Researcher: The target is a MarR family DNA-binding transcriptional regulator from Bacteroidota.

Target sequence: MAKEVVEKIREFNRFYTSVIGVTNNHILESNYSLTEVRVMHEASNNPGITARQLKALLQMDEGYLSRLIAKLVKQKILLKKQSREDKRIFSLELSEKGKQMYTEFNKRSNDSVAALIQHLGNNDQIELVKLLNSVKTLLTKNK

Starting binder: SREERRRRLLANKFEVLAQMFFVLYYYFQVISGSSESGEGEEERERARRRLRSMLREFQEDLDIIDAELAKLE

Here is the predicted structure of the unmutated complex.
């Protein structure tokens, strides 16, 4: 019955919200929004990324993203480097302060996930990833 | 276009609001689940401080988005 399926999914969502809270509590306890952390993540993983590329990756409004970048530059988390060949193009990278902060966030995230799954044997860990990918596939089906 | 930008900004606003609800739920669980001992009270106070800090960051993001929306009116 579709009503029973909905109820079971809602029950799982309540459970999984707690799991997400445990694995991401270090971000939730920081002074940065999750959007700002996403910006730091992409700047770390894509050295020399432009604001235009970042806008597309994050699917953010240009004005909103521009003001977030300005905030992070003012806080000395991000650096803007102007292109020598086209002065209208700015690349982004993490400052030394930003690299240190992001490295700590990333380590704590990895440690939290590892602690969550450490009681599982290797085959169960692999199965968990497979099941999570299947959920993602079903929820994005026909999109 | 102006309408496309408005829709994107509203989507971004909804995403921030959803994060706020998740953070509120998370910290409510922490505060409700802590013991009534002195250690529990310290945990509740840390959670309240963190919640306030996070809500300020979300409000700043909302203020930025609302300023951008105002430019499109």
């Amino acid at each position: 019955m579709a009503k029973e399926v909905v109820e079971k999914i809602r029950e799982f969502n309540r459970f999984y919200t707690s799991v997400i809270g445990v694995t991401n509590n270090h971000i939730l306890e920081s002074n940065y929004s999750l959007t700002e952390v996403r910006v730091m993540h992409e700047a770390s993983n894509n050295p020399g990324i432009t604001a235009r590329q970042l806008k597309a990756l994050l699917q953010m409004d240009e004005g909103y993203l521009s003001r977030l970048i300005a905030k992070l530059v003012k806080q000395k988390i991000l650096l803007k480097k102007q292109s020598r060949e086209d002065k209208r193009i700015f690349s982004l990278e993490l400052s030394e302060k930003g690299k240190q902060m992001y490295t700590e966030f990333n380590k704590r995230s990895n440690d939290s996930v590892a602690a969550l799954i450490q009681h599982l044997g290797n085959n169960d860990q692999i199965e968990l990833v497979k099941l999570l990918n299947s959920v993602k596939t079903l929820l994005t089906k026909n999109k | 276009s102006r309408e496309e930008r408005r829709r994107r900004l509203l989507a971004n606003k909804f995403e921030v609001l959803a994060q706020m609800f998740f953070v509120l739920y998370y910290y409510f669980q922490v505060i409700s689940g802590s013991s009534e001992s002195g250690e529990g009270e310290e945990e509740r106070e840390r959670a309240r401080r963190r919640l306030r800090s996070m809500l300020r960051e979300f409000q700043e993001d909302l203020d930025i988005i609302d300023a951008e929306l105002a430019k499109l009116e």

Modeller: All structures and binding effects here are computed predictions, not measurements.

Researcher: What do the binder edits Glu43→Ala, Met54→Ala and Glu57→Ala do, all in helix 2?

Modeller: The starting design has no reliable pose, so its contacts are unknown. Computed binding goes up, making this variant the parent. Ala57 rests against target Tyr32 and Ser33, Ala54 grazes target Leu28 and Ser30, and Ala43 makes no lasting contact. Smaller side chains may let the helix approach, though no edit is isolated.

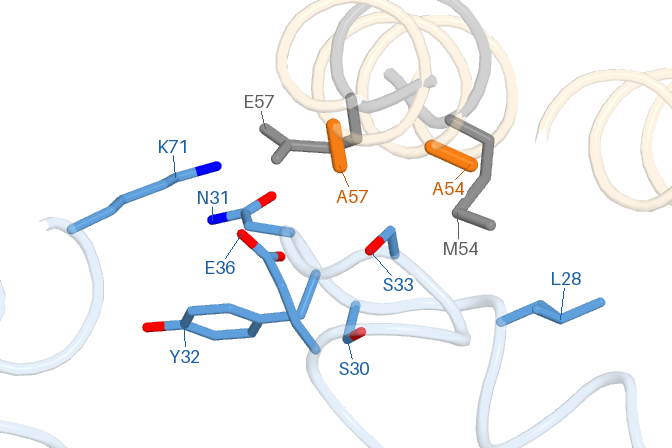
Glu57→Ala and Met54→Ala near target Leu28, Ser30, Tyr32 and Ser33, with old side chains gray, new ones orange and target residues blue. In every panel, a dashed line is a polar contact in that particular model; the text follows the consensus of the predictions, so the two can differ.

Researcher: What about Arg8→Tyr, Asp61→Tyr and Ile65→Val?

Modeller: Arg8, in helix 1, lies along target residues 59–61, hydrogen-bonding to the Gln59 backbone. In helix 2, binder Asp61 hydrogen-bonds to target Ser33 and Tyr64, and Ile65 touches that tyrosine. Predicted affinity decreases sharply, leaving no dependable pose. Lost hydrogen bonds or added bulk could be responsible.

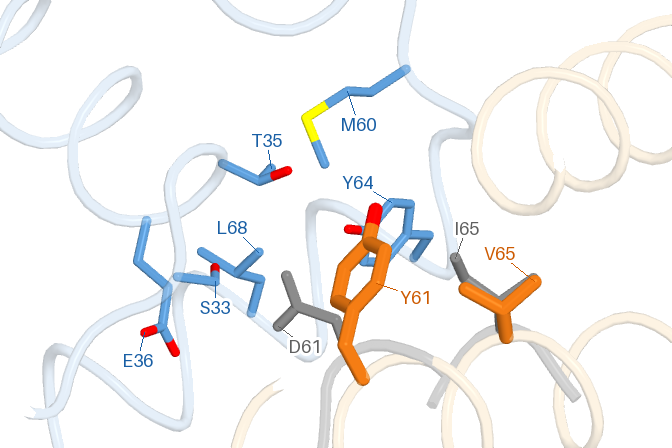
Asp61→Tyr and Ile65→Val overlaid on the parent's pose, near target Ser33, Glu36 and Tyr64.

Researcher: And Ile65→Phe alone, at that contact with target Tyr64?

Modeller: Computed binding goes far down, and the binder cannot be placed confidently. The rigid ring probably does not fit where isoleucine does.

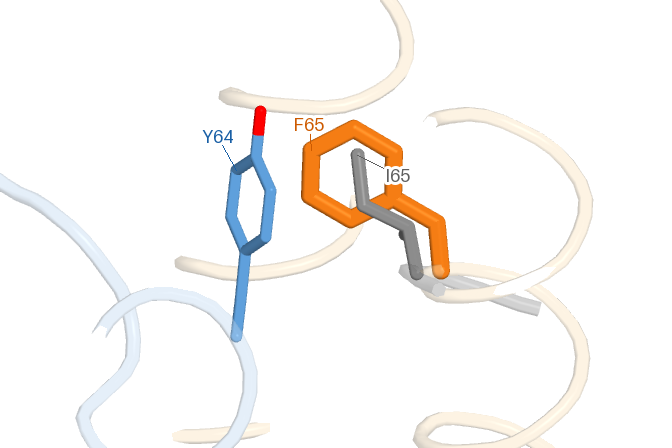
Ile65→Phe superimposed on the parent's pose beside target Tyr64.

Researcher: How does Ile65→Met fare at the same spot?

Modeller: It is expected to reduce affinity. Methionine still meets target Tyr64, and binder Tyr25 picks up target Thr17. Hydrophobicity alone seems insufficient, so isoleucine's compact, branched shape may matter.

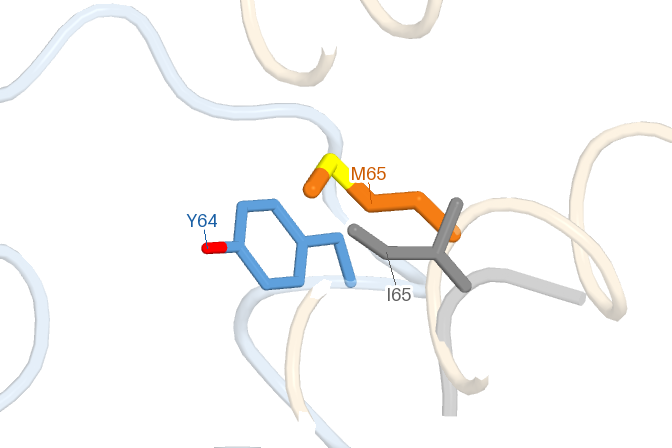
Ile65→Met beside target Tyr64.

Researcher: Suppose Ser53→Asn accompanies Ile65→Phe?

Modeller: Ser53, in helix 2, hydrogen-bonds to target Asn31, while Ile65 leans on target Tyr64. Predicted affinity decreases steeply, with no trustworthy pose. Phe65 does that by itself, so this says little about Asn53.

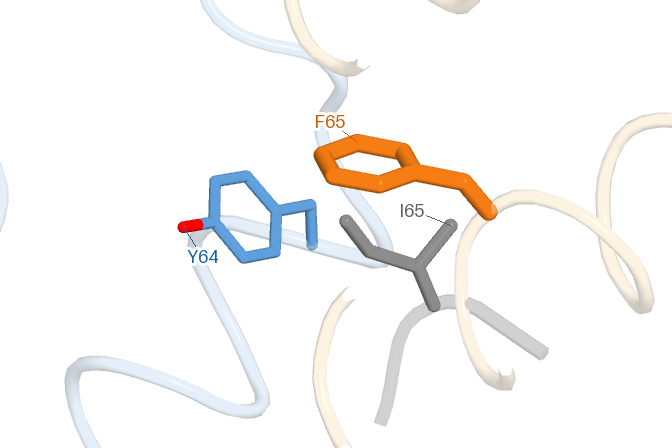
Ile65→Phe next to target Tyr64.

Researcher: What of Met20→Arg in helix 1 with Ala47→Arg in helix 2?

Modeller: Neither old residue touches the target consistently. The pair is expected to enhance affinity, and both carry forward. Neither arginine makes a lasting contact either, so the contacts leave the gain unexplained.

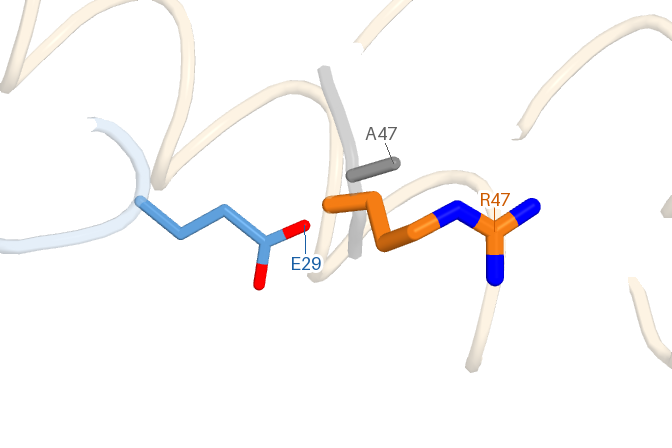
Ala47→Arg near target Glu29, with the old binder overlaid on the new pose.

Researcher: How about Arg8→Lys, Asp61→Ser and Ile65→Val?

Modeller: Here Arg8 lies against target Met60 and Asp61. Binder Asp61 still bonds to target Ser33 and Tyr64, with Ile65 against that ring. Computed binding goes down heavily, and the pose becomes uncertain. The shorter side chains may not reach their partners, but their effects cannot be separated.

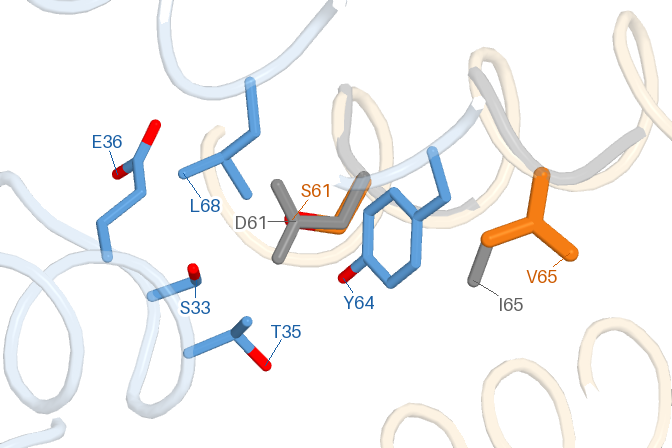
Asp61→Ser and Ile65→Val laid over the parent's pose, near target Ser33 and Tyr64.

Researcher: What happens with Ala54→Gln and Glu68→Gly?

Modeller: Ala54 brushes target Leu28 and Ser30. Glu68, late in helix 2, touches target Gly63 and forms a salt bridge with target Arg67. Predicted affinity decreases greatly, and no clear pose emerges. Glycine cannot make that bridge and may loosen the helix, while glutamine may crowd the target's loop.

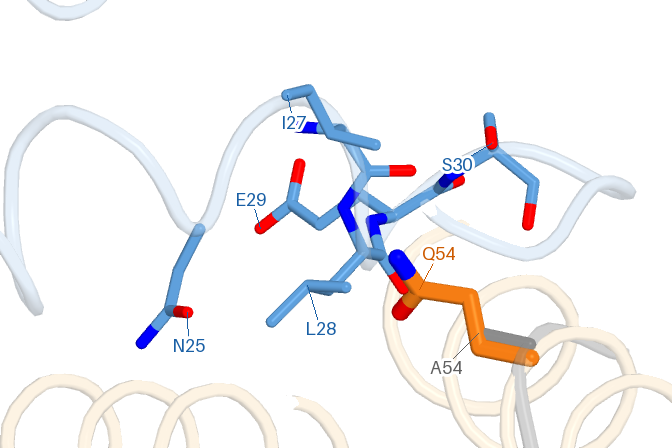
Ala54→Gln overlaid on the parent's pose near target Leu28, Glu29 and Ser30.

Researcher: And Ala57→Phe with Asp61→Val?

Modeller: Ala57 sits against target Tyr32 and Ser33. Binder Asp61 bonds to target Ser33 and Tyr64, despite the like charge of target Glu36 nearby. These edits are expected to reduce affinity severely, with no convincing placement. Phenylalanine may be too large, and valine's side chain cannot hydrogen-bond.

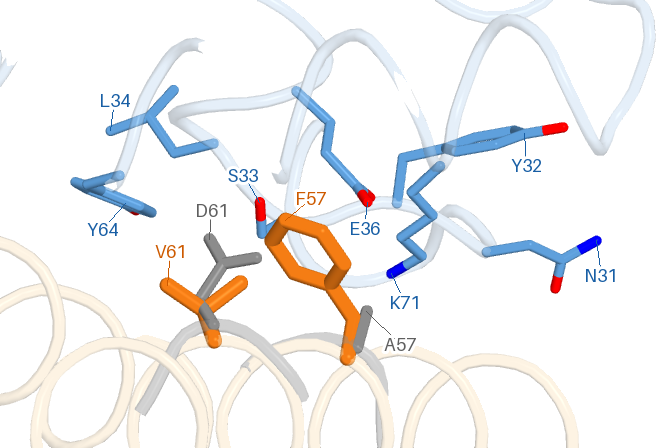
Asp61→Val and Ala57→Phe superimposed on the parent's pose, near target Tyr32, Ser33 and Tyr64.

Researcher: What does Arg5→Ser do, early in helix 1?

Modeller: Arg5 forms a salt bridge with target Asp61. With serine, computed binding goes down. Ser5 only skims that aspartate, and binder Val23 loses target Leu28. New contacts elsewhere, including binder Tyr26 with target Gly21, apparently cannot replace the charge pair.

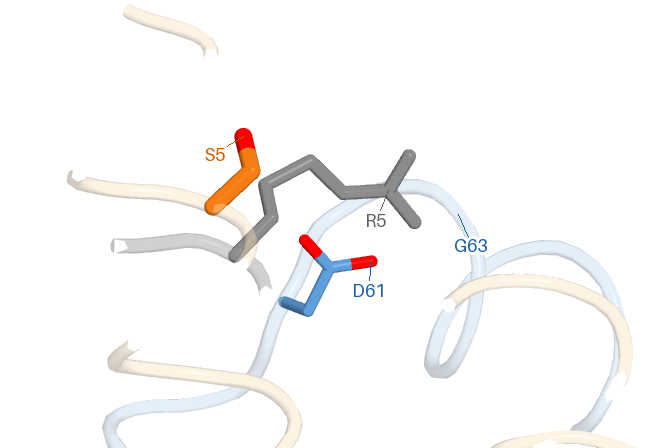
Arg5→Ser near target Asp61 and Gly63.

Researcher: What about Phe58→Tyr, where the helix 2 ring rests on target Ser33?

Modeller: Predicted affinity increases, and this becomes the parent. Tyr58 keeps that contact and hydrogen-bonds to the backbone of target Leu34, so the added hydroxyl likely helps. Binder Arg47 now forms a salt bridge with target Glu29, which binder Leu51 also touches, while binder Tyr26 leaves target Val22.

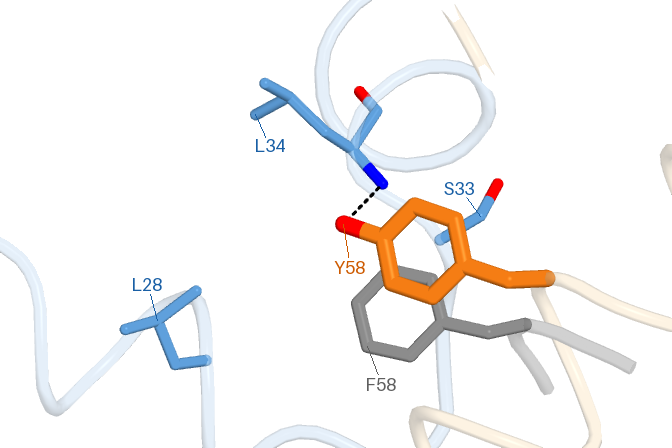
Phe58→Tyr beside target Leu28, Ser33 and Leu34.

Researcher: And Ser53→Asn by itself?

Modeller: In this parent, Ser53 touches target Asn31 without a hydrogen bond. Computed binding goes up, so the edit stays. Asn53 both touches and hydrogen-bonds to that asparagine, probably because its amide reaches farther. Phe65 appears to have masked this edit earlier, although the parent has also changed.

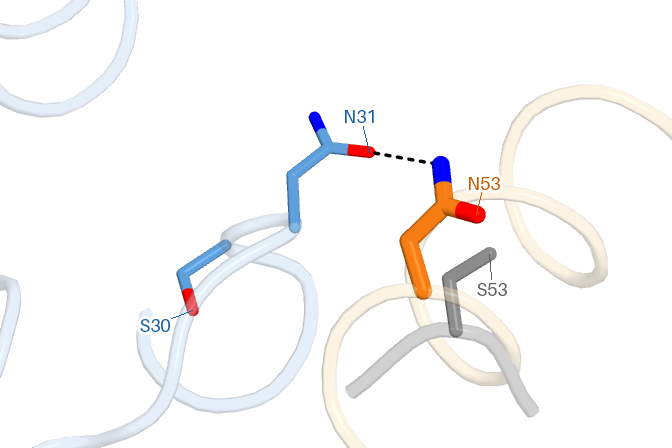
Ser53→Asn beside target Ser30 and Asn31.

Researcher: How does Ile64→Trp fare, where helix 2 meets target Tyr64 and Arg67?

Modeller: It is expected to reduce affinity substantially. Tryptophan keeps both neighbors and adds target Gly63, and binder Gln19 gains hydrogen bonds to target Leu34 and Thr35. However, binder Asn12 loses its bond to the target's Gln59 backbone, and binder Tyr26 and Arg50 lose their polar links to target Glu29. The bulky ring may unseat the binder.

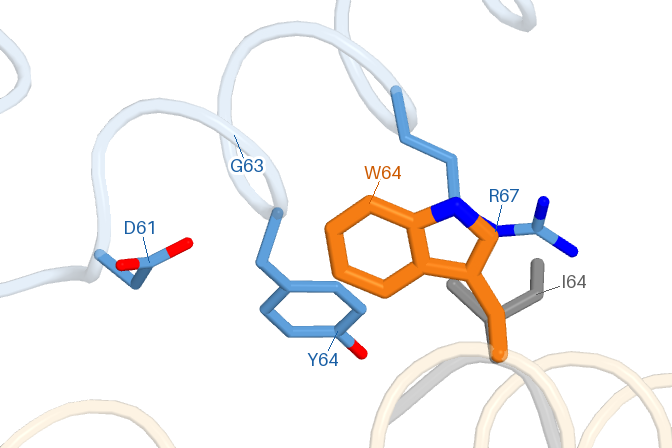
Ile64→Trp near target Gly63, Tyr64 and Arg67, with the old binder laid onto the new pose.

Researcher: What if Glu15→Gln joins Ile64→Trp?

Modeller: Glu15, in helix 1, forms a salt bridge with target Arg38, and Ile64 contacts target Tyr64 and Arg67. Predicted affinity decreases markedly. The binder shifts, Gln15 finds no stable partner, and Trp64 again reaches target Gly63. Tryptophan alone causes a large drop, so the cost of the lost bridge is unclear.

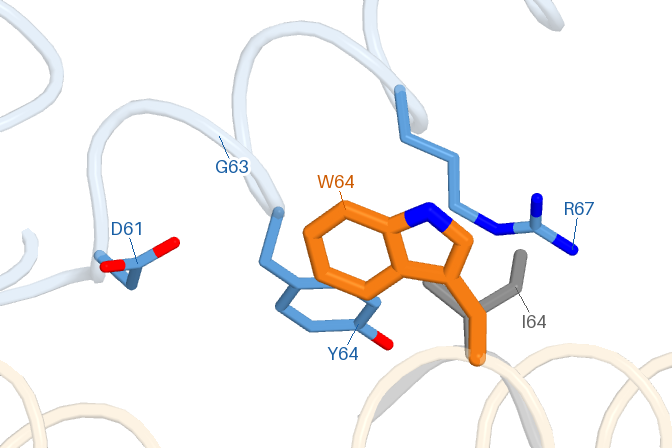
Ile64→Trp by target Gly63, Tyr64 and Arg67, with the old binder superimposed on the new pose.

Researcher: And Ser35→Ala, in the binder's loop, with no regular target contact?

Modeller: Computed binding is essentially unchanged, and the parent stays. Alanine also makes no lasting contact, which likely explains the tolerance.

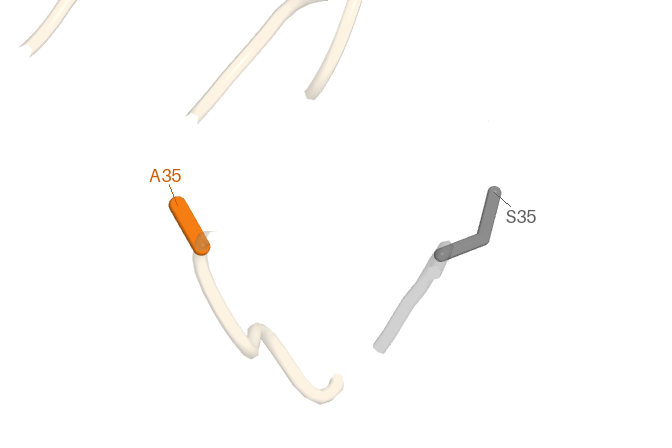
Ser35→Ala, with the old binder overlaid on the new pose and no target residue near enough to draw.

Researcher: What about Gln19→Phe and Tyr26→Arg in helix 1?

Modeller: Gln19 touches target Leu34. Tyr26 lies against target Asn25, Leu28 and Glu29, hydrogen-bonding to the glutamate. Predicted affinity holds about level, so neither edit is kept. Both new residues retain those neighbors, and Arg26 forms a salt bridge with target Glu29. Binder Arg50 loses its own bridge there, suggesting an exchange of partners.

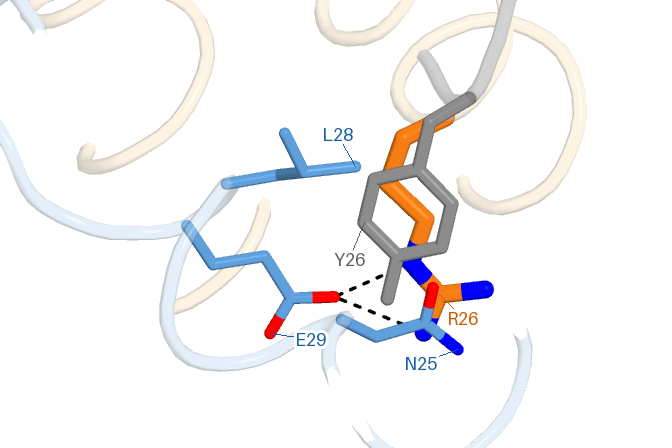
Tyr26→Arg beside target Asn25, Leu28 and Glu29.

Researcher: Which design is best overall?

Modeller: The one carrying Met20→Arg, Glu43→Ala, Ala47→Arg, Ser53→Asn, Met54→Ala, Glu57→Ala and Phe58→Tyr. Its predicted affinity is far above the start's, and its modelled interface is confident.

Final binder: SREERRRRLLANKFEVLAQRFFVLYYYFQVISGSSESGEGEEARERRRRRLRNALRAYQEDLDIIDAELAKLE

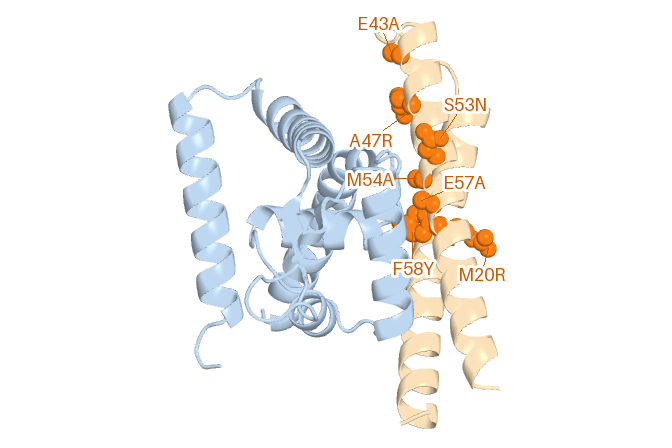
The final complex, with the target pale blue, the binder pale orange and side chains that differ from the start as orange spheres.

Researcher: What does this target want from a binder?

Modeller: Along target residues 28–34, the predictions favor small side chains at binder 54 and 57, an amide at 53 for target Asn31, and tyrosine at 58 for the target's Leu34 backbone. Around target Tyr64, they favor isoleucines at binder 64 and 65 and a hydrogen-bonding aspartate at 61, though that aspartate never changes alone.

Charge pairs flank this core. Binder Arg5 meets target Asp61, with Arg8 and Asn12 bonding to the nearby target backbone. Binder Arg47 and Arg50 meet target Glu29, Glu15 meets target Arg38, and Glu68 meets target Arg67. Of these pairs, only Arg5's is tested by a single edit that removes the charge.

The predictions argue against tryptophan at binder 64, phenylalanine or methionine at 65, and serine at 5. Here, a larger side chain that adds contacts can cost polar links elsewhere.